The binder, an antibody Fv, covered a surface running from the helix bearing T21, R23 and G24, through the I25–V28 loop, into the strand at V29–A31. The site also took in M1, E45–E47, the helical residues E51, K55, I56, K59 and L62, and nearby I63. These residues belonged to the target, an AsnC/Lrp ligand binding domain-containing transcription regulator from Nitrospirota.

Target sequence: MARVYLLANVLPGKDVSIRDTMRGIKGVVNADVVTGHYDIIAVIEAENTSEIFDKILKKIRLIKGINRTETFVAVE

Starting design: VH: QVQLVQSGAEVKKPGASVKVSCKASGYTSTSYHIHWVRQAPGQGLEWMGRIIYYNGDTKYAPRLQDRVTMTRDTSTSTVYMELSSLRSEDTAVYYCARDDYSGREYWGQGTTVTVSS VL: DVVMTQSPLSLPVTLGQPASISCKSSQSLDLSVVGDILNWFQQRPGQSPRRLIYEISSRDSGVPDRFSGSGSGTDFTLKISRVEAEDVGVYYCMQSSQFPYTFGQGTRLEIK

All structures and outcomes described here were model predictions, and none was tested experimentally. Numbering was sequential along each chain, and each variant was built on the best design so far, called the parent.

At the start, heavy-chain D99 and Y101 lay against target K26, which formed a salt bridge with light-chain D36 and sat near the like charge of light-chain R51. Target K59 paired with light-chain E55 and hydrogen-bonded to the backbone of light-chain G35. Light-chain V33 rested on target I25, L62 and I63, and heavy-chain Y54 on target N30.

Light-chain D36E was predicted to destabilize the complex. The aspartate had paired with target K26, whereas the variant could not be placed reliably on the target. Glutamate kept the charge but added a methylene, so reach and geometry probably mattered here.

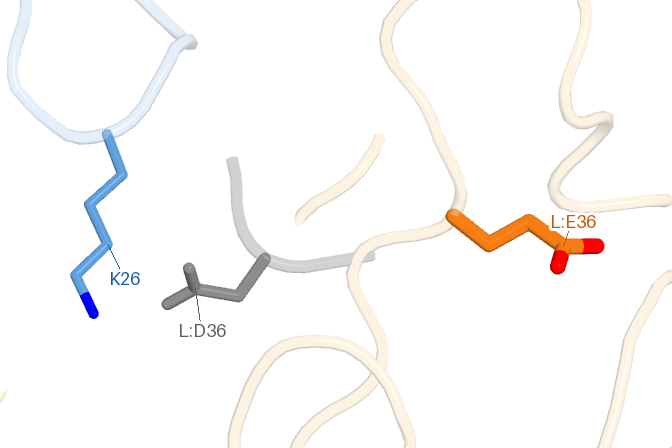
Light-chain D36E overlaid on the parent's pose, with the old side chain gray, the new one orange and target K26 blue. Throughout, dashed lines are the polar contacts of just the one model drawn; the description keeps to bonds found in a majority of the models.

For heavy-chain I52N/N55Y with light-chain V34G, predicted binding was greatly weakened relative to the parent. Neither heavy-chain position had held a steady contact, while light-chain V34 had leaned on target G24. No dependable pose emerged, and the loss could not be assigned to any one substitution.

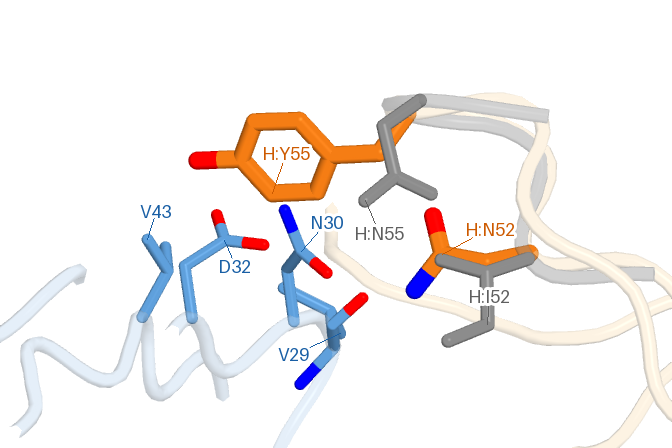
Heavy-chain I52N/N55Y overlaid on the parent's pose, with target V29, N30, D32 and V43.

Heavy-chain D100Q made modelled binding essentially no different. The aspartate had only grazed target K26, and the glutamine found no lasting partner, suggesting that this charge contributed little. The parent was retained.

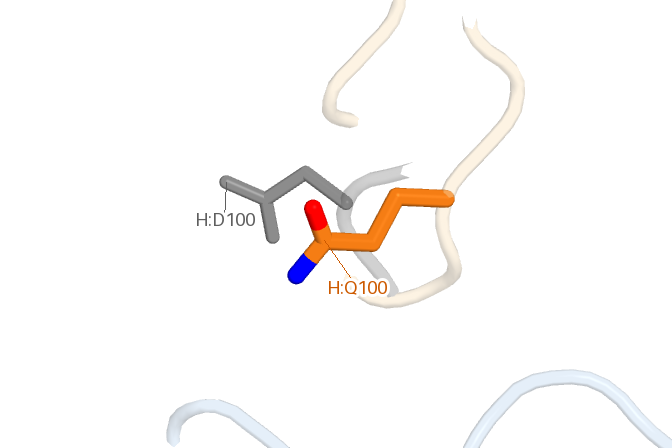
Heavy-chain D100Q, with no target residue close enough to draw.

Predicted engagement of the target by the heavy-chain Y101T variant persisted about unchanged. Tyrosine had touched target M1, K26 and A46; threonine kept the K26 contact and hydrogen-bonded to target E51. The new bond may have offset the loss of the ring. The substitution was not kept.

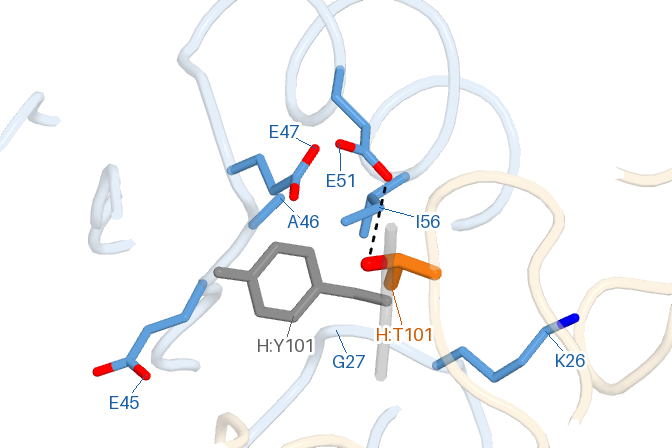
Heavy-chain Y101T among target residues including K26, A46 and E51.

Relative to the parent, light-chain D36Q made the computed interaction weaker. Neutral glutamine could not reproduce the salt bridge to target K26, and the pose became uncertain. Together with the glutamate result, this suggested a preference for a short acidic side chain.

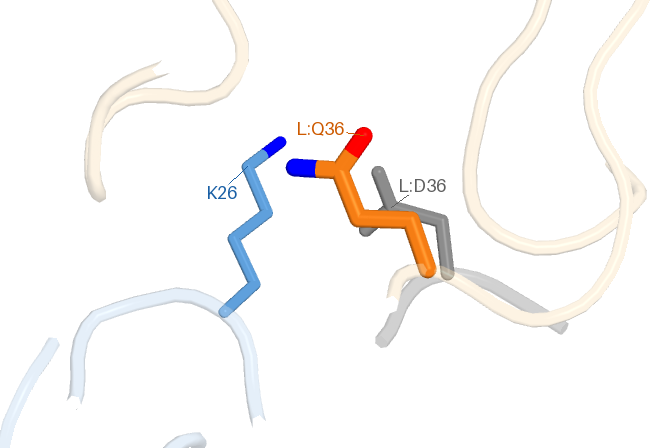
Light-chain D36Q overlaid on the parent's pose, beside target K26.

Heavy-chain N55F was predicted to stabilize the complex. Asparagine at this CDR-H2 position had made no stable contact, but phenylalanine lay across target R23, V29 and N30, plausibly burying their nonpolar portions. Heavy-chain S31 and Y54 also gained hydrogen bonds to the backbones of target G27 and V29, respectively, and heavy-chain Y101 reached target E51. This variant became the parent.

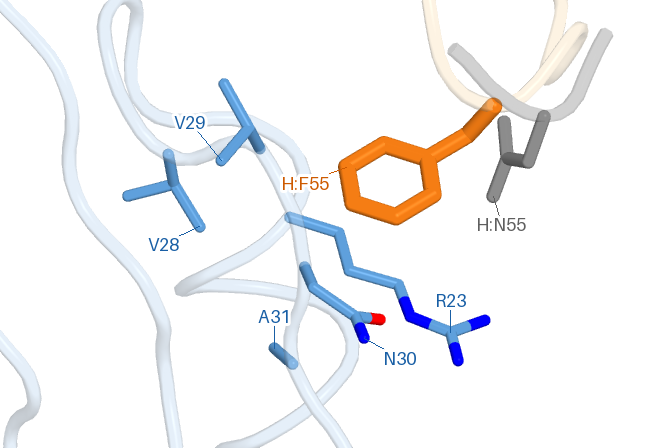
Heavy-chain N55F with target R23 and V28–A31, the previous binder overlaid on the new pose.

With light-chain L31E, the binding prediction was about unchanged from the parent. Both leucine and glutamate rested against target L62, so the methylenes of glutamate may have sufficed for that contact. The parent stayed as it was.

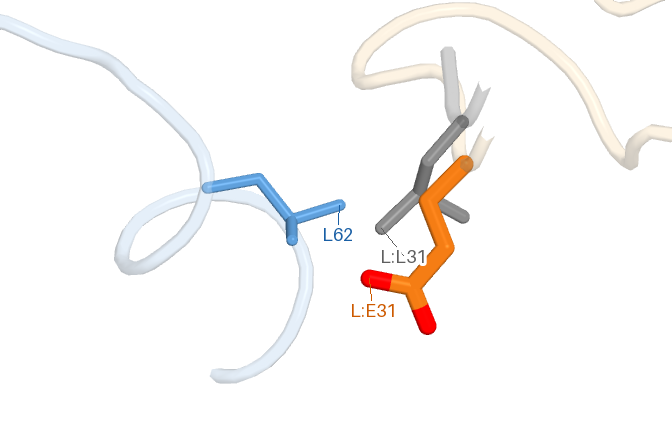
Light-chain L31E beside target L62.

Heavy-chain D57N with light-chain L29I/L31E made predicted binding stronger. Heavy-chain position 57 and light-chain position 29 had no consistent target contact before or after, and light-chain position 31 stayed on target L62, so the contacts did not explain the gain. Since light-chain L31E alone had been neutral, the other substitutions or the combination probably mattered. All three were carried forward.

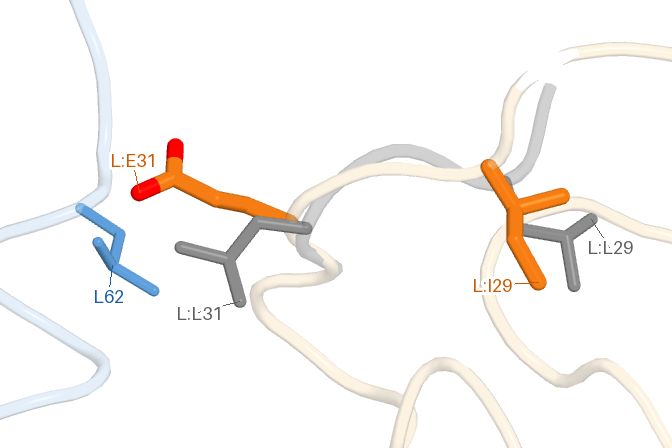
Light-chain L29I/L31E with target L62.

Modelled engagement by the variant combining heavy-chain F55S/D99N and light-chain V33I waned sharply. Serine lost the ring's contacts with target R23, V29 and N30. Heavy-chain D99, by then salt-bridged to target K26, gave way to a neutral hydrogen-bonding partner. Light-chain I33 kept the valine's contacts with target T21, I25, L62 and I63. The heavy-chain changes seemed the likelier causes, though neither was isolated.

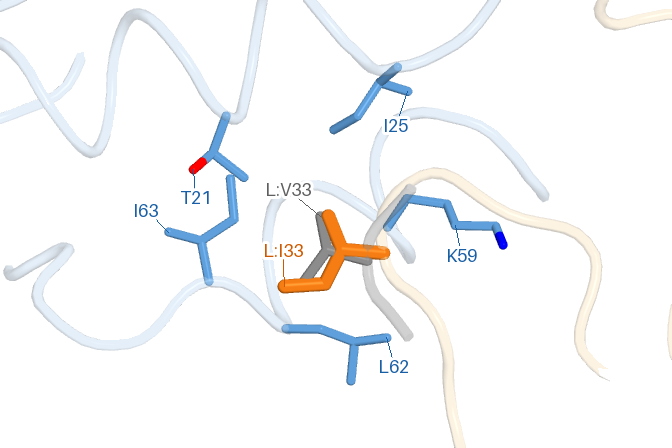
Light-chain V33I with target T21, I25, K59, L62 and I63.

Compared with the parent, light-chain D60A made the predicted interaction stronger. Neither side chain at this CDR-L2 position steadily touched the target. Elsewhere, heavy-chain T30 gained packing and a hydrogen bond to the backbone of target E45, and heavy-chain S31 bonded backbone to backbone with target G27, while heavy-chain Y54 lost its bond to target V29. The effect appeared indirect, perhaps a small shift in how the Fv sat. This variant became the parent.

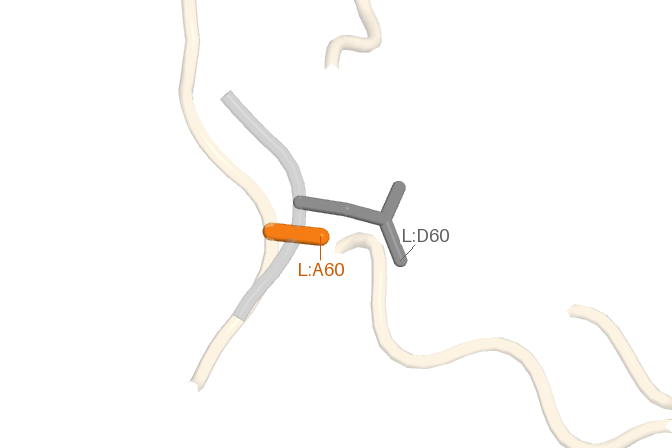
Light-chain D60A, with no target residue near enough to show.

Heavy-chain F55N/S102R with light-chain A60D was predicted to destabilize the complex severely. Heavy-chain R102 formed salt bridges with target E47 and E51, where serine had only brushed E51 and K55. However, heavy-chain N55 scarcely reached target R23, and the recently gained contacts of heavy-chain T30 and S31 disappeared. Reversing two favorable substitutions probably outweighed anything the arginine offered.

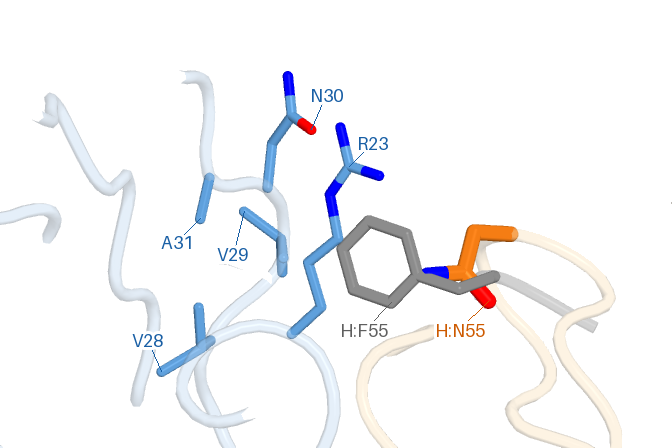
Heavy-chain F55N with target R23 and V28–A31.

For light-chain E55L, computed binding was much weakened relative to the parent. Glutamate had formed a salt bridge with target K59, which leucine hardly touched, and heavy-chain T30 lost its packing against target E45. The lysine appeared to need a charged partner here.

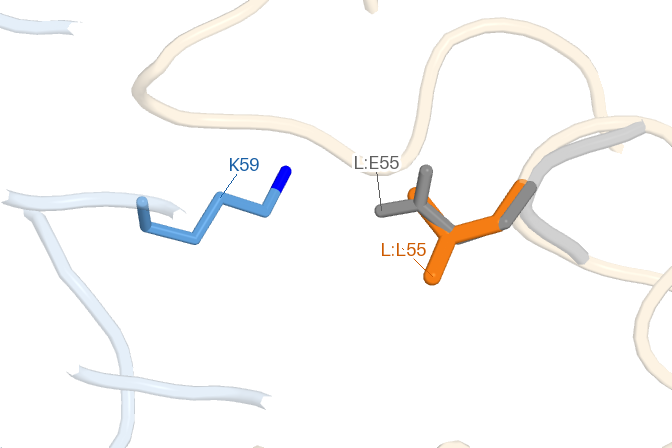
Light-chain E55L beside target K59.

Heavy-chain F55Y/S102N with light-chain S32D made predicted binding far weaker. Tyrosine stayed on target R23 but traded packing against V29 and N30 for hydrogen bonds to N30 and the A31 backbone. Heavy-chain position 102 remained marginal. Light-chain position 32 lost its backbone hydrogen bond to target K59, and heavy-chain T30 let go of target E45. The separate effects could not be resolved.

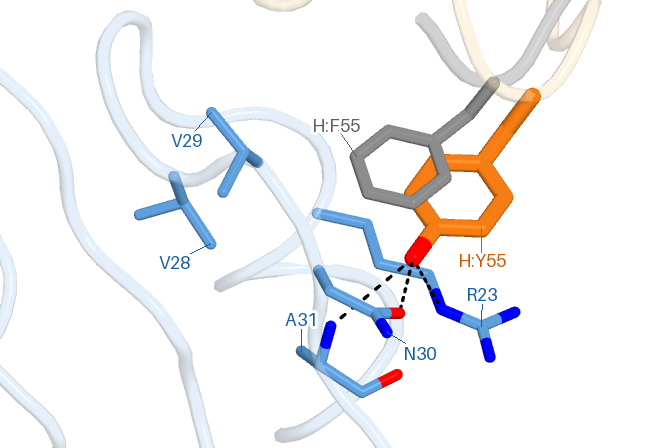
Heavy-chain F55Y with target R23 and V28–A31.

Expected engagement of the target by the light-chain S32E variant fell steeply. The backbone hydrogen bond from this position to target K59 vanished. Light-chain V34 picked up a similar bond, but light-chain V33 came away from target I25 and I63. The larger, charged side chain may have displaced CDR-L1 from this hydrophobic patch.

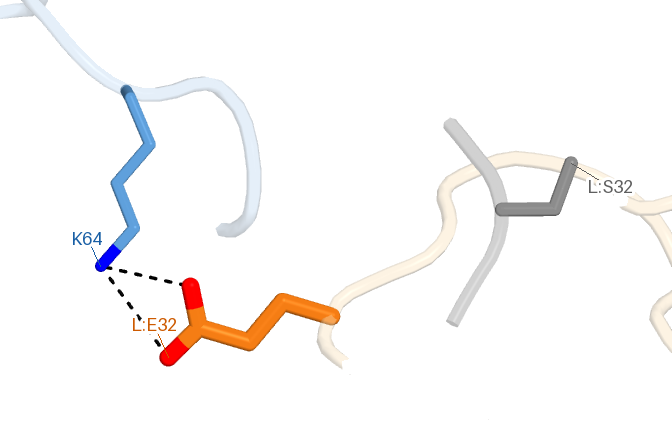
Light-chain S32E with target K64, the parent overlaid on the new pose.

Relative to the parent, heavy-chain S31E/Y32R with light-chain E55V made the modelled interaction far weaker. Heavy-chain S31 had fitted against target G27 and V29, heavy-chain Y32 had skimmed target K26, and light-chain E55 had paired with target K59. The variant gave no trustworthy pose. Removing that salt bridge probably contributed, as with leucine earlier.

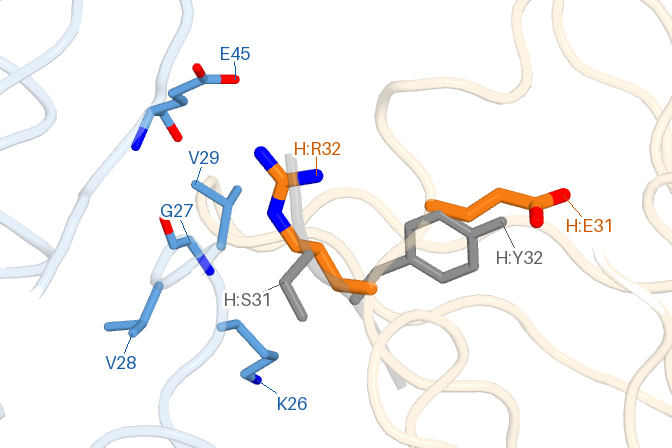
Heavy-chain S31E/Y32R overlaid on the parent's pose, with target K26–V29 and E45.

Heavy-chain S31Q/H33Y/Y101I was predicted to destabilize the complex greatly. Besides the serine's contacts, the parent had heavy-chain H33 against target K26 and bonded to the G24 backbone. Heavy-chain Y101 had covered target K26, A46, E51 and I56, bonding to E51 and the E47 backbone. Crowding around the target loop was plausible, but without a reliable pose the cause stayed open.

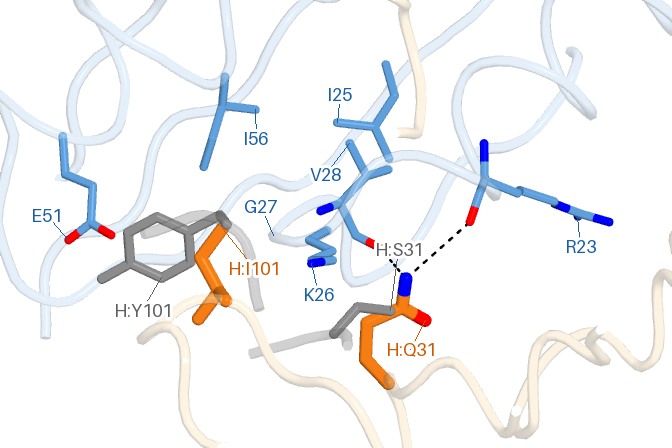
Heavy-chain S31Q/Y101I with target R23, I25–V28, E51 and I56.

The best design overall carried heavy-chain N55F/D57N and light-chain L29I/L31E/D60A. It was predicted to bind far better than the start, with a confidently modelled interface.

Final design: VH: QVQLVQSGAEVKKPGASVKVSCKASGYTSTSYHIHWVRQAPGQGLEWMGRIIYYFGNTKYAPRLQDRVTMTRDTSTSTVYMELSSLRSEDTAVYYCARDDYSGREYWGQGTTVTVSS VL: DVVMTQSPLSLPVTLGQPASISCKSSQSIDESVVGDILNWFQQRPGQSPRRLIYEISSRASGVPDRFSGSGSGTDFTLKISRVEAEDVGVYYCMQSSQFPYTFGQGTRLEIK

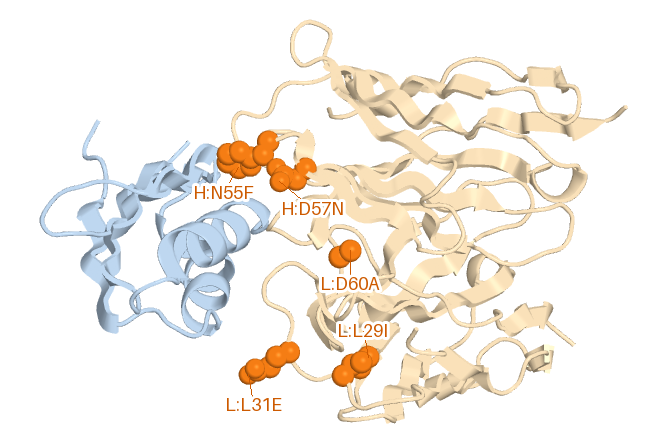
The final complex, with the target pale blue, the binder pale orange and the side chains that differ from the start as orange spheres.

The predictions favored a binder that met two target lysines with acids. Target K26 was best served by aspartate at light-chain 36, alongside heavy-chain D99, and target K59 by glutamate at light-chain 55. Nonpolar contacts accompanied these pairs: phenylalanine at heavy-chain 55 over target R23, V29 and N30, and valine at light-chain 33 on target T21, I25, L62 and I63.

Small residues appeared to suit the places where backbones made hydrogen bonds, notably serine at light-chain 32 and, less certainly, heavy-chain T30 and S31. Alanine was favored over aspartate at light-chain 60, despite having no steady target contact. Heavy-chain 100 and 101 and light-chain 31 each tolerated the single substitution tried there.

The predictions argued against lengthening light-chain D36, making light-chain E55 hydrophobic, placing an acid at light-chain 32, or giving up heavy-chain F55. New salt bridges and hydrogen bonds did not rescue variants that had lost these features.